Side-chain substitutions in a nanobody designed against a bacterial acyl-CoA-binding protein

The target is a bacterial acyl-CoA-binding protein with the sequence: MSDLQARFEEAVAQSKTLPERPDNFTLLRIYALFKQGTEGDVSGTRPGMTDFVGRAKFDAWEMLKGKSKEEAQEAYVALVDELKG

The starting binder, a nanobody numbered sequentially along its chain, has the sequence: QLQLVESGGGLVQPGGSLRLSCEASGFTDRIDTMAWYRQAPGKQRELVAFISIIGKIDYADSVKGRFTISRDNAKNTVYLQMNSLRPEDTAIYYCAKIRIVLLTSYYIYWGKGTPVTVSS

All structures and binding effects described here are predicted by computation, and none has been measured.

The first trial, Ile100Gln/Tyr106Trp, reduces predicted binding relative to the starting design. In the original CDR3, Ile100 rests on target Val53 and forms a backbone hydrogen bond to target Asn24, while Tyr106 lies against target Phe52. The variant cannot be placed reliably. A polar amide may suit this hydrophobic patch poorly, or the indole may crowd it.

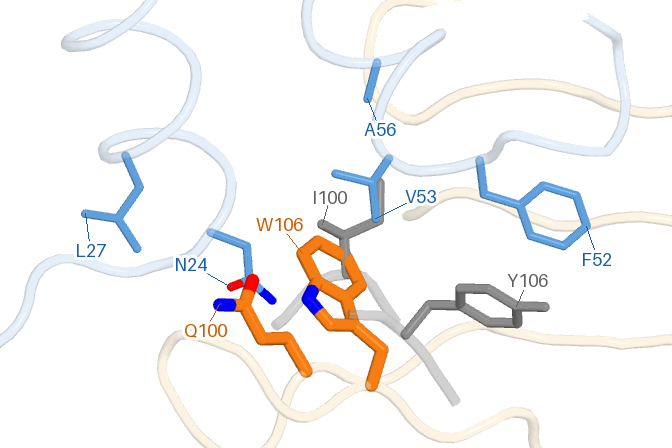
Ile100Gln/Tyr106Trp laid onto the earlier pose, with old side chains in gray, new ones in orange and target residues, including Asn24, Phe52 and Val53, in blue. Only one of the repeated predictions is pictured each time, with dashes for its possible hydrogen bonds; the discussion ignores those that don't recur across predictions.

Arg99Pro/Leu103Gly, also in CDR3, probably makes a worse binder. Arg99 only grazes target Asn24, but Leu103 sits among target Leu27, Leu28, Tyr31 and Lys57, with a backbone hydrogen bond to the last. No dependable pose emerges. Glycine removes a well-packed side chain and proline constrains the loop, so either could be responsible.

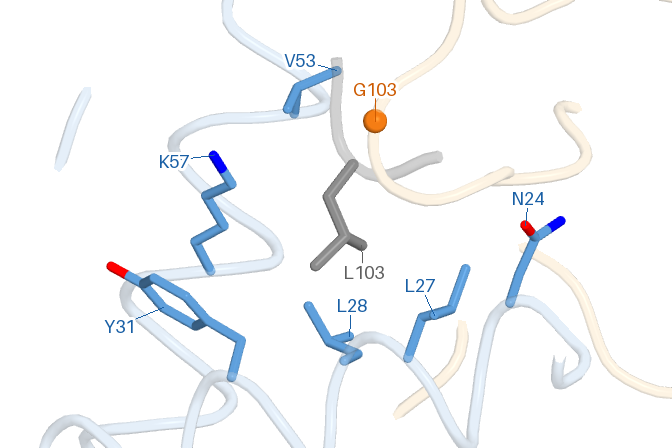
Leu103Gly laid onto the earlier pose, near target Leu27, Leu28, Tyr31 and Lys57.

Following Ile31Thr in CDR1, the nanobody is expected to bind about as strongly as before. Threonine gives up the isoleucine's contact with target Phe25, and binder Lys56 loses its salt bridge to target Asp59, suggesting that neither interaction contributes much. The starting design remains the current lead.

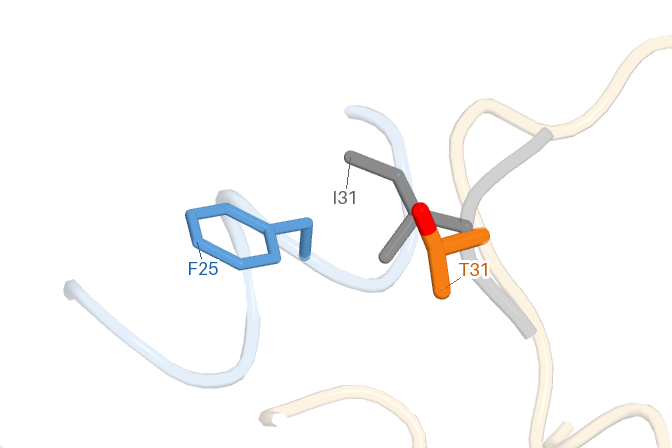
Ile31Thr beside target Phe25.

Leu102Val pushes predicted binding downward. Leu102, in CDR3, lies against Arg21 in a target loop, whereas the variant has no well-defined placement. Valine is shorter and branches next to the backbone, so it may fail to reach the arginine or may distort the binder's loop.

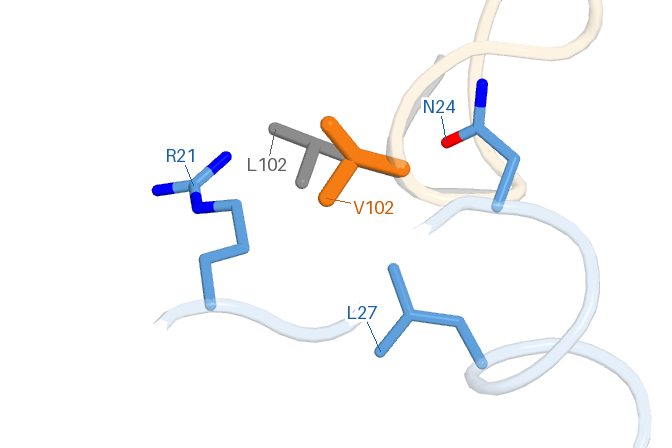
Leu102Val with target Arg21, Asn24 and Leu27.

Introduced into CDR1, Ile31Phe/Asp32Leu leaves the modelled affinity roughly conserved. Phenylalanine meets target Phe25 as isoleucine does, while Leu32 makes no lasting contact where Asp32 brushes target Asn24. Extra hydrophobic surface here appears to offer little, and the pair is not retained.

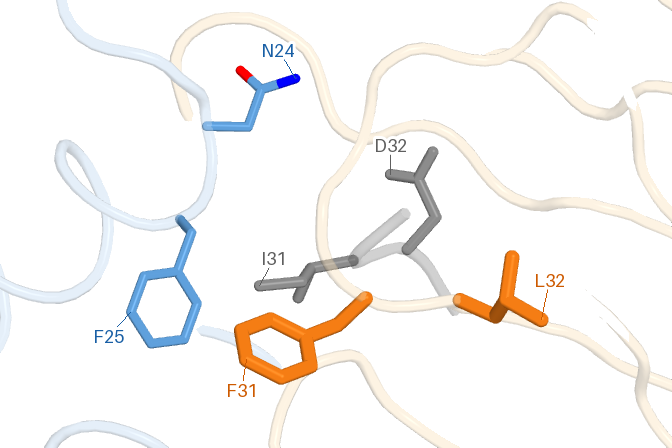
Ile31Phe/Asp32Leu with target Asn24 and Phe25.

The net result of Asp58Met/Ser105Val is poorer predicted binding. Asp58, in CDR2, forms salt bridges with target Arg46 and Arg55 and touches target Met49; Ser105, in CDR3, scarcely reaches target Val53. Both become hydrophobic, but the variant's pose is uncertain and the loss cannot be assigned to either.

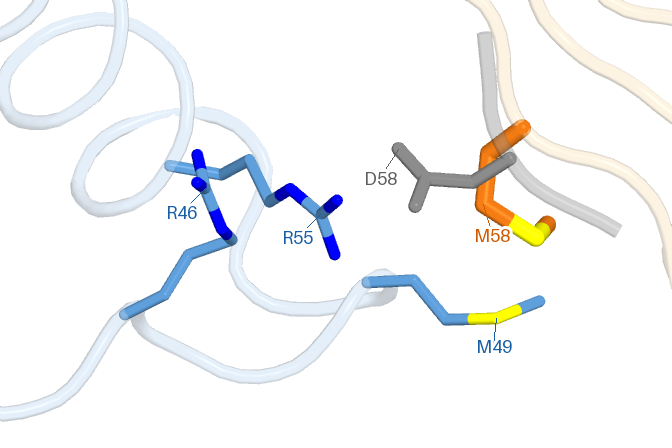
Asp58Met with target Arg46, Met49 and Arg55.

The effect of Asp58Phe/Ile98Lys is to reduce computed binding sharply. An aromatic ring replaces the carboxylate facing the target arginines, and a charge replaces the CDR3 isoleucine that leans on target Phe52. Burying lysine there is plausibly costly, although no trustworthy structure supports this inference.

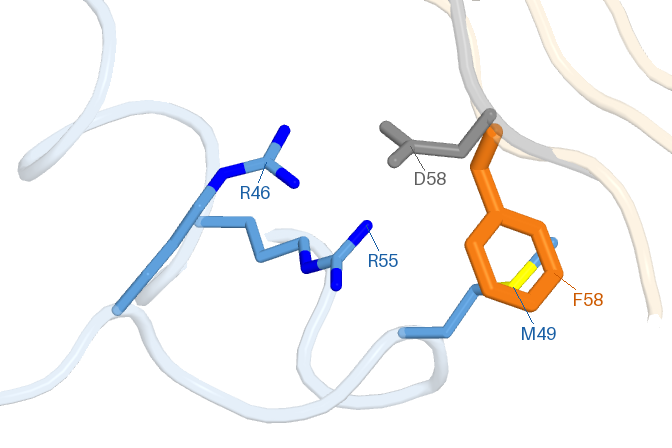
Asp58Phe laid onto the earlier pose, near target Arg46, Met49 and Arg55.

Asp58Gly/Ser105Asn is likewise predicted to give a worse binder. Glycine leaves no side chain to meet target Met49 or the arginines and may loosen CDR2, while asparagine adds bulk near target Val53. The complex is too uncertain to distinguish these effects.

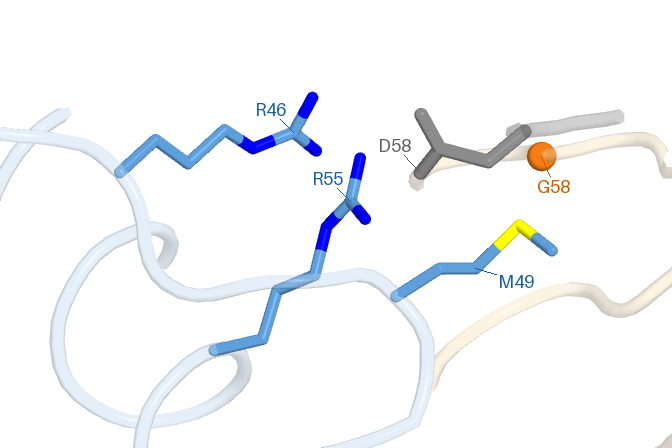
Asp58Gly with target Arg46, Met49 and Arg55.

After Leu102Ile/Ile108Ala in CDR3, the nanobody is expected to bind far more weakly. Leu102 normally rests on target Arg21, and Ile108 only skims target Phe52; the new contacts cannot be established. Isoleucine shares valine's branching near the backbone, which may again be unfavorable, and alanine may remove internal support for the loop.

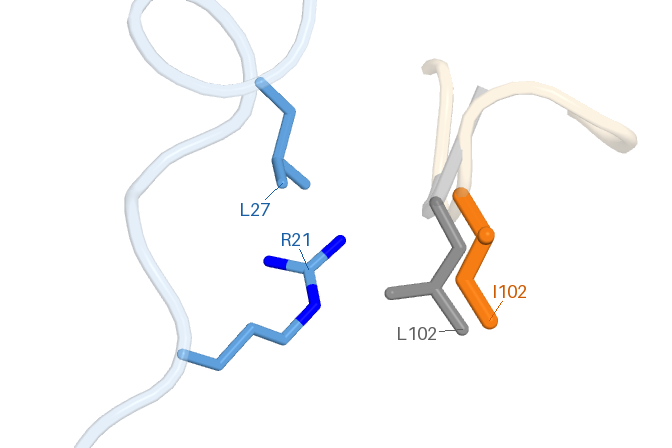
Leu102Ile with target Arg21 and Leu27.

Ile100Ala moves computed binding downward. A methyl group replaces the CDR3 side chain that covers target Val53, and the binder no longer adopts a reliable pose. Because alanine could in principle keep the backbone hydrogen bond to target Asn24, lost hydrophobic contact is the likelier cause.

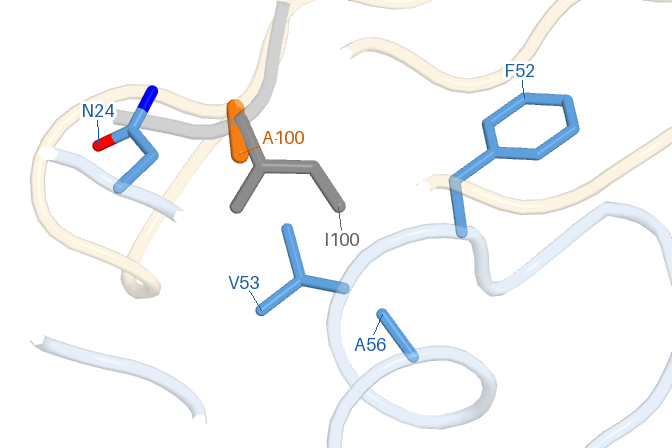
Ile100Ala with target Asn24, Phe52, Val53 and Ala56.

Introduced at the same position, Ile100Phe improves the predicted affinity. Phenylalanine keeps the backbone bond to target Asn24 and extends the contact from target Val53 to Phe52 and Ala56. Fuller coverage of this nonpolar helical surface apparently outweighs the loss of binder Lys56's salt bridge to target Asp59 and binder Leu103's contact with target Tyr31. This variant becomes the current lead.

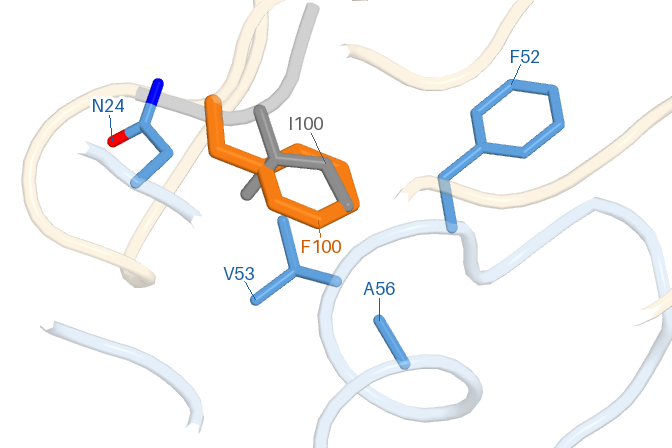
Ile100Phe with target Asn24, Phe52, Val53 and Ala56.

The outcome for Phe100His is poorer modelled binding than in the current lead. Histidine preserves the backbone bond and the contacts with target Phe52 and Val53, but loses target Ala56. Its smaller, more polar ring probably fills the site less well, and a new contact between binder framework residue Leu47 and target Phe52 does not compensate.

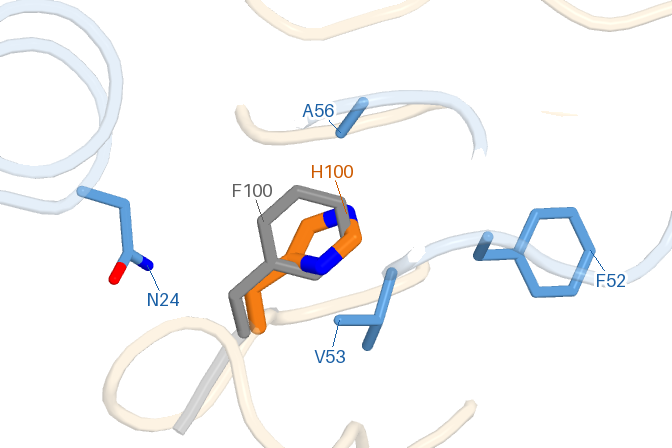
Phe100His with target Asn24, Phe52, Val53 and Ala56.

Asp58His acts to strengthen predicted binding. Histidine stays against target Met49 but forfeits the salt bridges to target Arg46 and Arg55, and binder Lys56 loses its bridge to target Glu62. Meanwhile, Phe50 in CDR2 gains contact with target Phe52. This aromatic packing may be worth more than ion pairs, which carry a desolvation cost, so lost charge alone is unlikely to explain the earlier results at position 58. His58 joins Phe100 in the current lead.

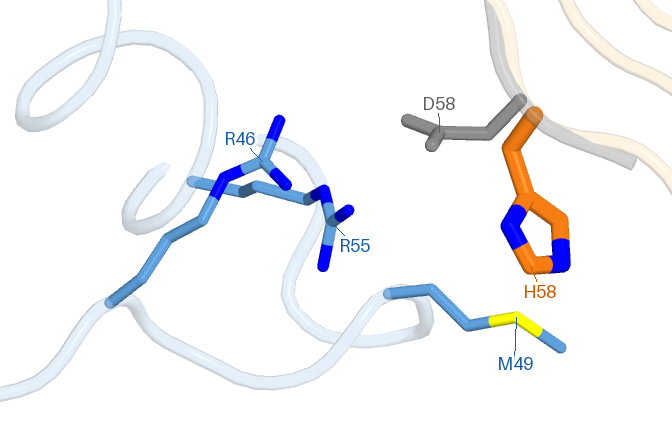
Asp58His with target Arg46, Met49 and Arg55.

Lys56Ala/Leu102Ile is predicted to make a much worse binder. In CDR2, alanine still touches target Asp59 as lysine does, but Ile102 exchanges firm contact with target Arg21 for glancing approaches to Arg21, Asn24 and Leu27. Binder His58 gains a hydrogen bond to target Arg55, and binder Asp29 loses one to target Asn24. The result fits a preference for leucine at 102, although Lys56Ala may contribute.

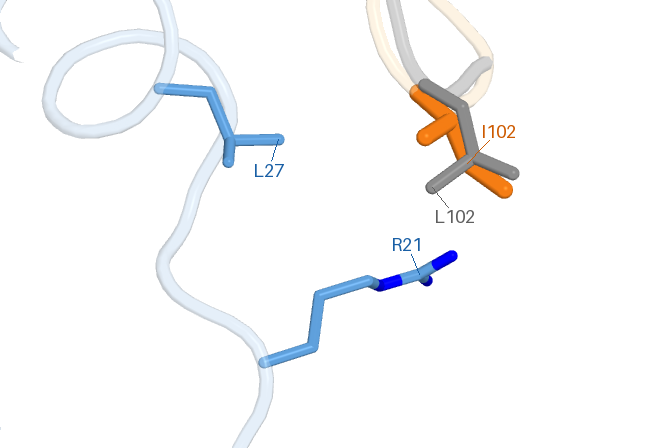
Leu102Ile beside target Arg21 and Leu27.

Following Ile31Thr/Ile54Leu, the nanobody is expected to bind more strongly. In CDR2, Leu54 keeps the isoleucine's contacts with target Asp59, Ala60 and Met63 and also reaches target Phe25 and Leu28. Thr31 merely brushes target Phe25, where the current lead's Ile31 has no stable contact. Binder Asp29 loses its hydrogen bond to target Asn24, and binder Lys56 leaves target Asp59. Since Ile31Thr alone is about neutral in the starting design, leucine's wider reach is the likelier source of the gain. Both substitutions are carried forward.

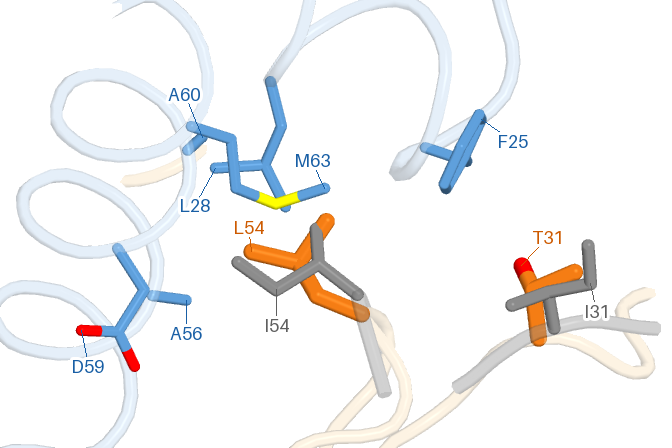
Ile31Thr/Ile54Leu with target Phe25, Leu28, Asp59, Ala60 and Met63.

Ile53Leu shifts predicted binding downward. Ile53, in CDR2, lies against target Asn24, Phe25 and Leu28, and leucine retains all but Phe25. As the two side chains are isomers, shape rather than hydrophobicity probably accounts for the difference.

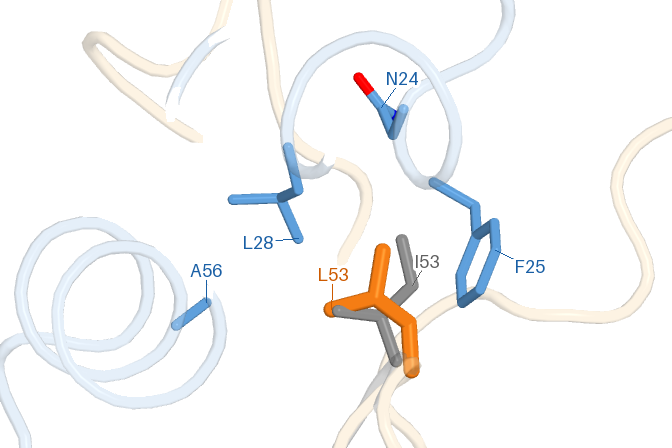
Ile53Leu with target Asn24, Phe25, Leu28 and Ala56.

Placed in the current lead, Phe100Val severely compromises the modelled affinity. It removes the ring spanning target Phe52, Val53 and Ala56, and the variant cannot be positioned with confidence. Valine is presumably too small to cover this surface, in keeping with the result for alanine.

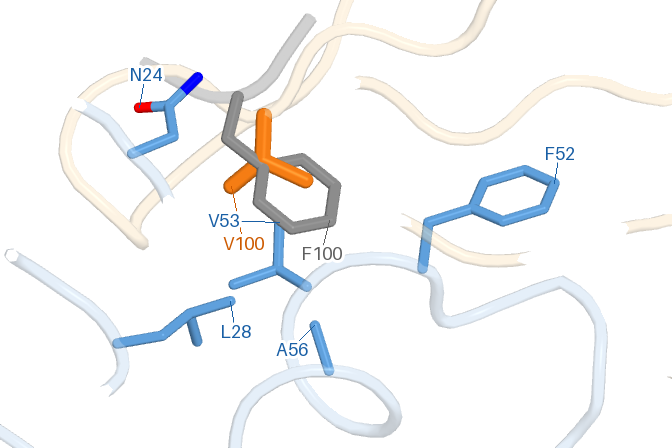
Phe100Val with target Asn24, Leu28, Phe52, Val53 and Ala56.

The best design of the series carries Ile31Thr/Ile54Leu/Asp58His/Ile100Phe. It is predicted to bind far better than the starting design, and its interface is modelled with moderate confidence. Its sequence is: QLQLVESGGGLVQPGGSLRLSCEASGFTDRTDTMAWYRQAPGKQRELVAFISILGKIHYADSVKGRFTISRDNAKNTVYLQMNSLRPEDTAIYYCAKIRFVLLTSYYIYWGKGTPVTVSS

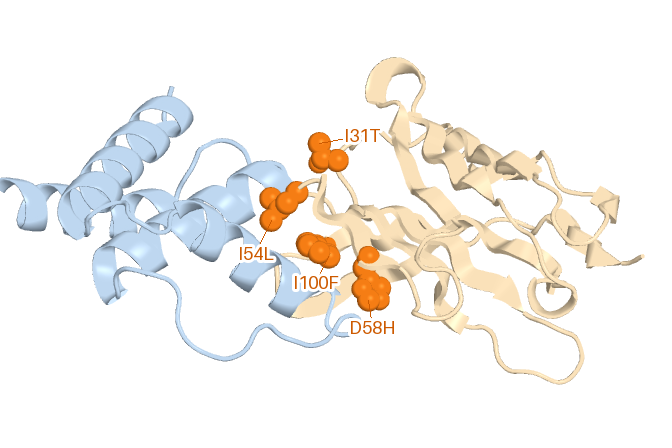
The final complex, with the target in pale blue, the binder in pale orange and the side chains that differ from the start as orange spheres.

Against this target, the predictions favor closely fitted hydrophobic side chains in CDR2 and CDR3. Binder position 100 does best with a large nonpolar ring over target Phe52, Val53 and Ala56, while binder Phe50, Ile98 and Tyr106 also gather around target Phe52. Isoleucine at 53 and, probably, leucine at 54 suit the surface around target Phe25 and Leu28. At 58, beside target Met49, histidine is preferred to aspartate despite the nearby arginines. Leucine is favored at 102, against target Arg21, and appears worth keeping at 103, among target Leu27, Leu28 and Lys57. Position 31 tolerates both polar and aromatic replacements.

The predictions disfavor small or polar residues at binder position 100, beta-branched residues at 102 and leucine at 53. Lysine at 98 and glycine at 103 also appear best avoided, although that evidence comes only from paired substitutions. Overall, the modelled interface gives up salt bridges more readily than well-matched nonpolar contacts.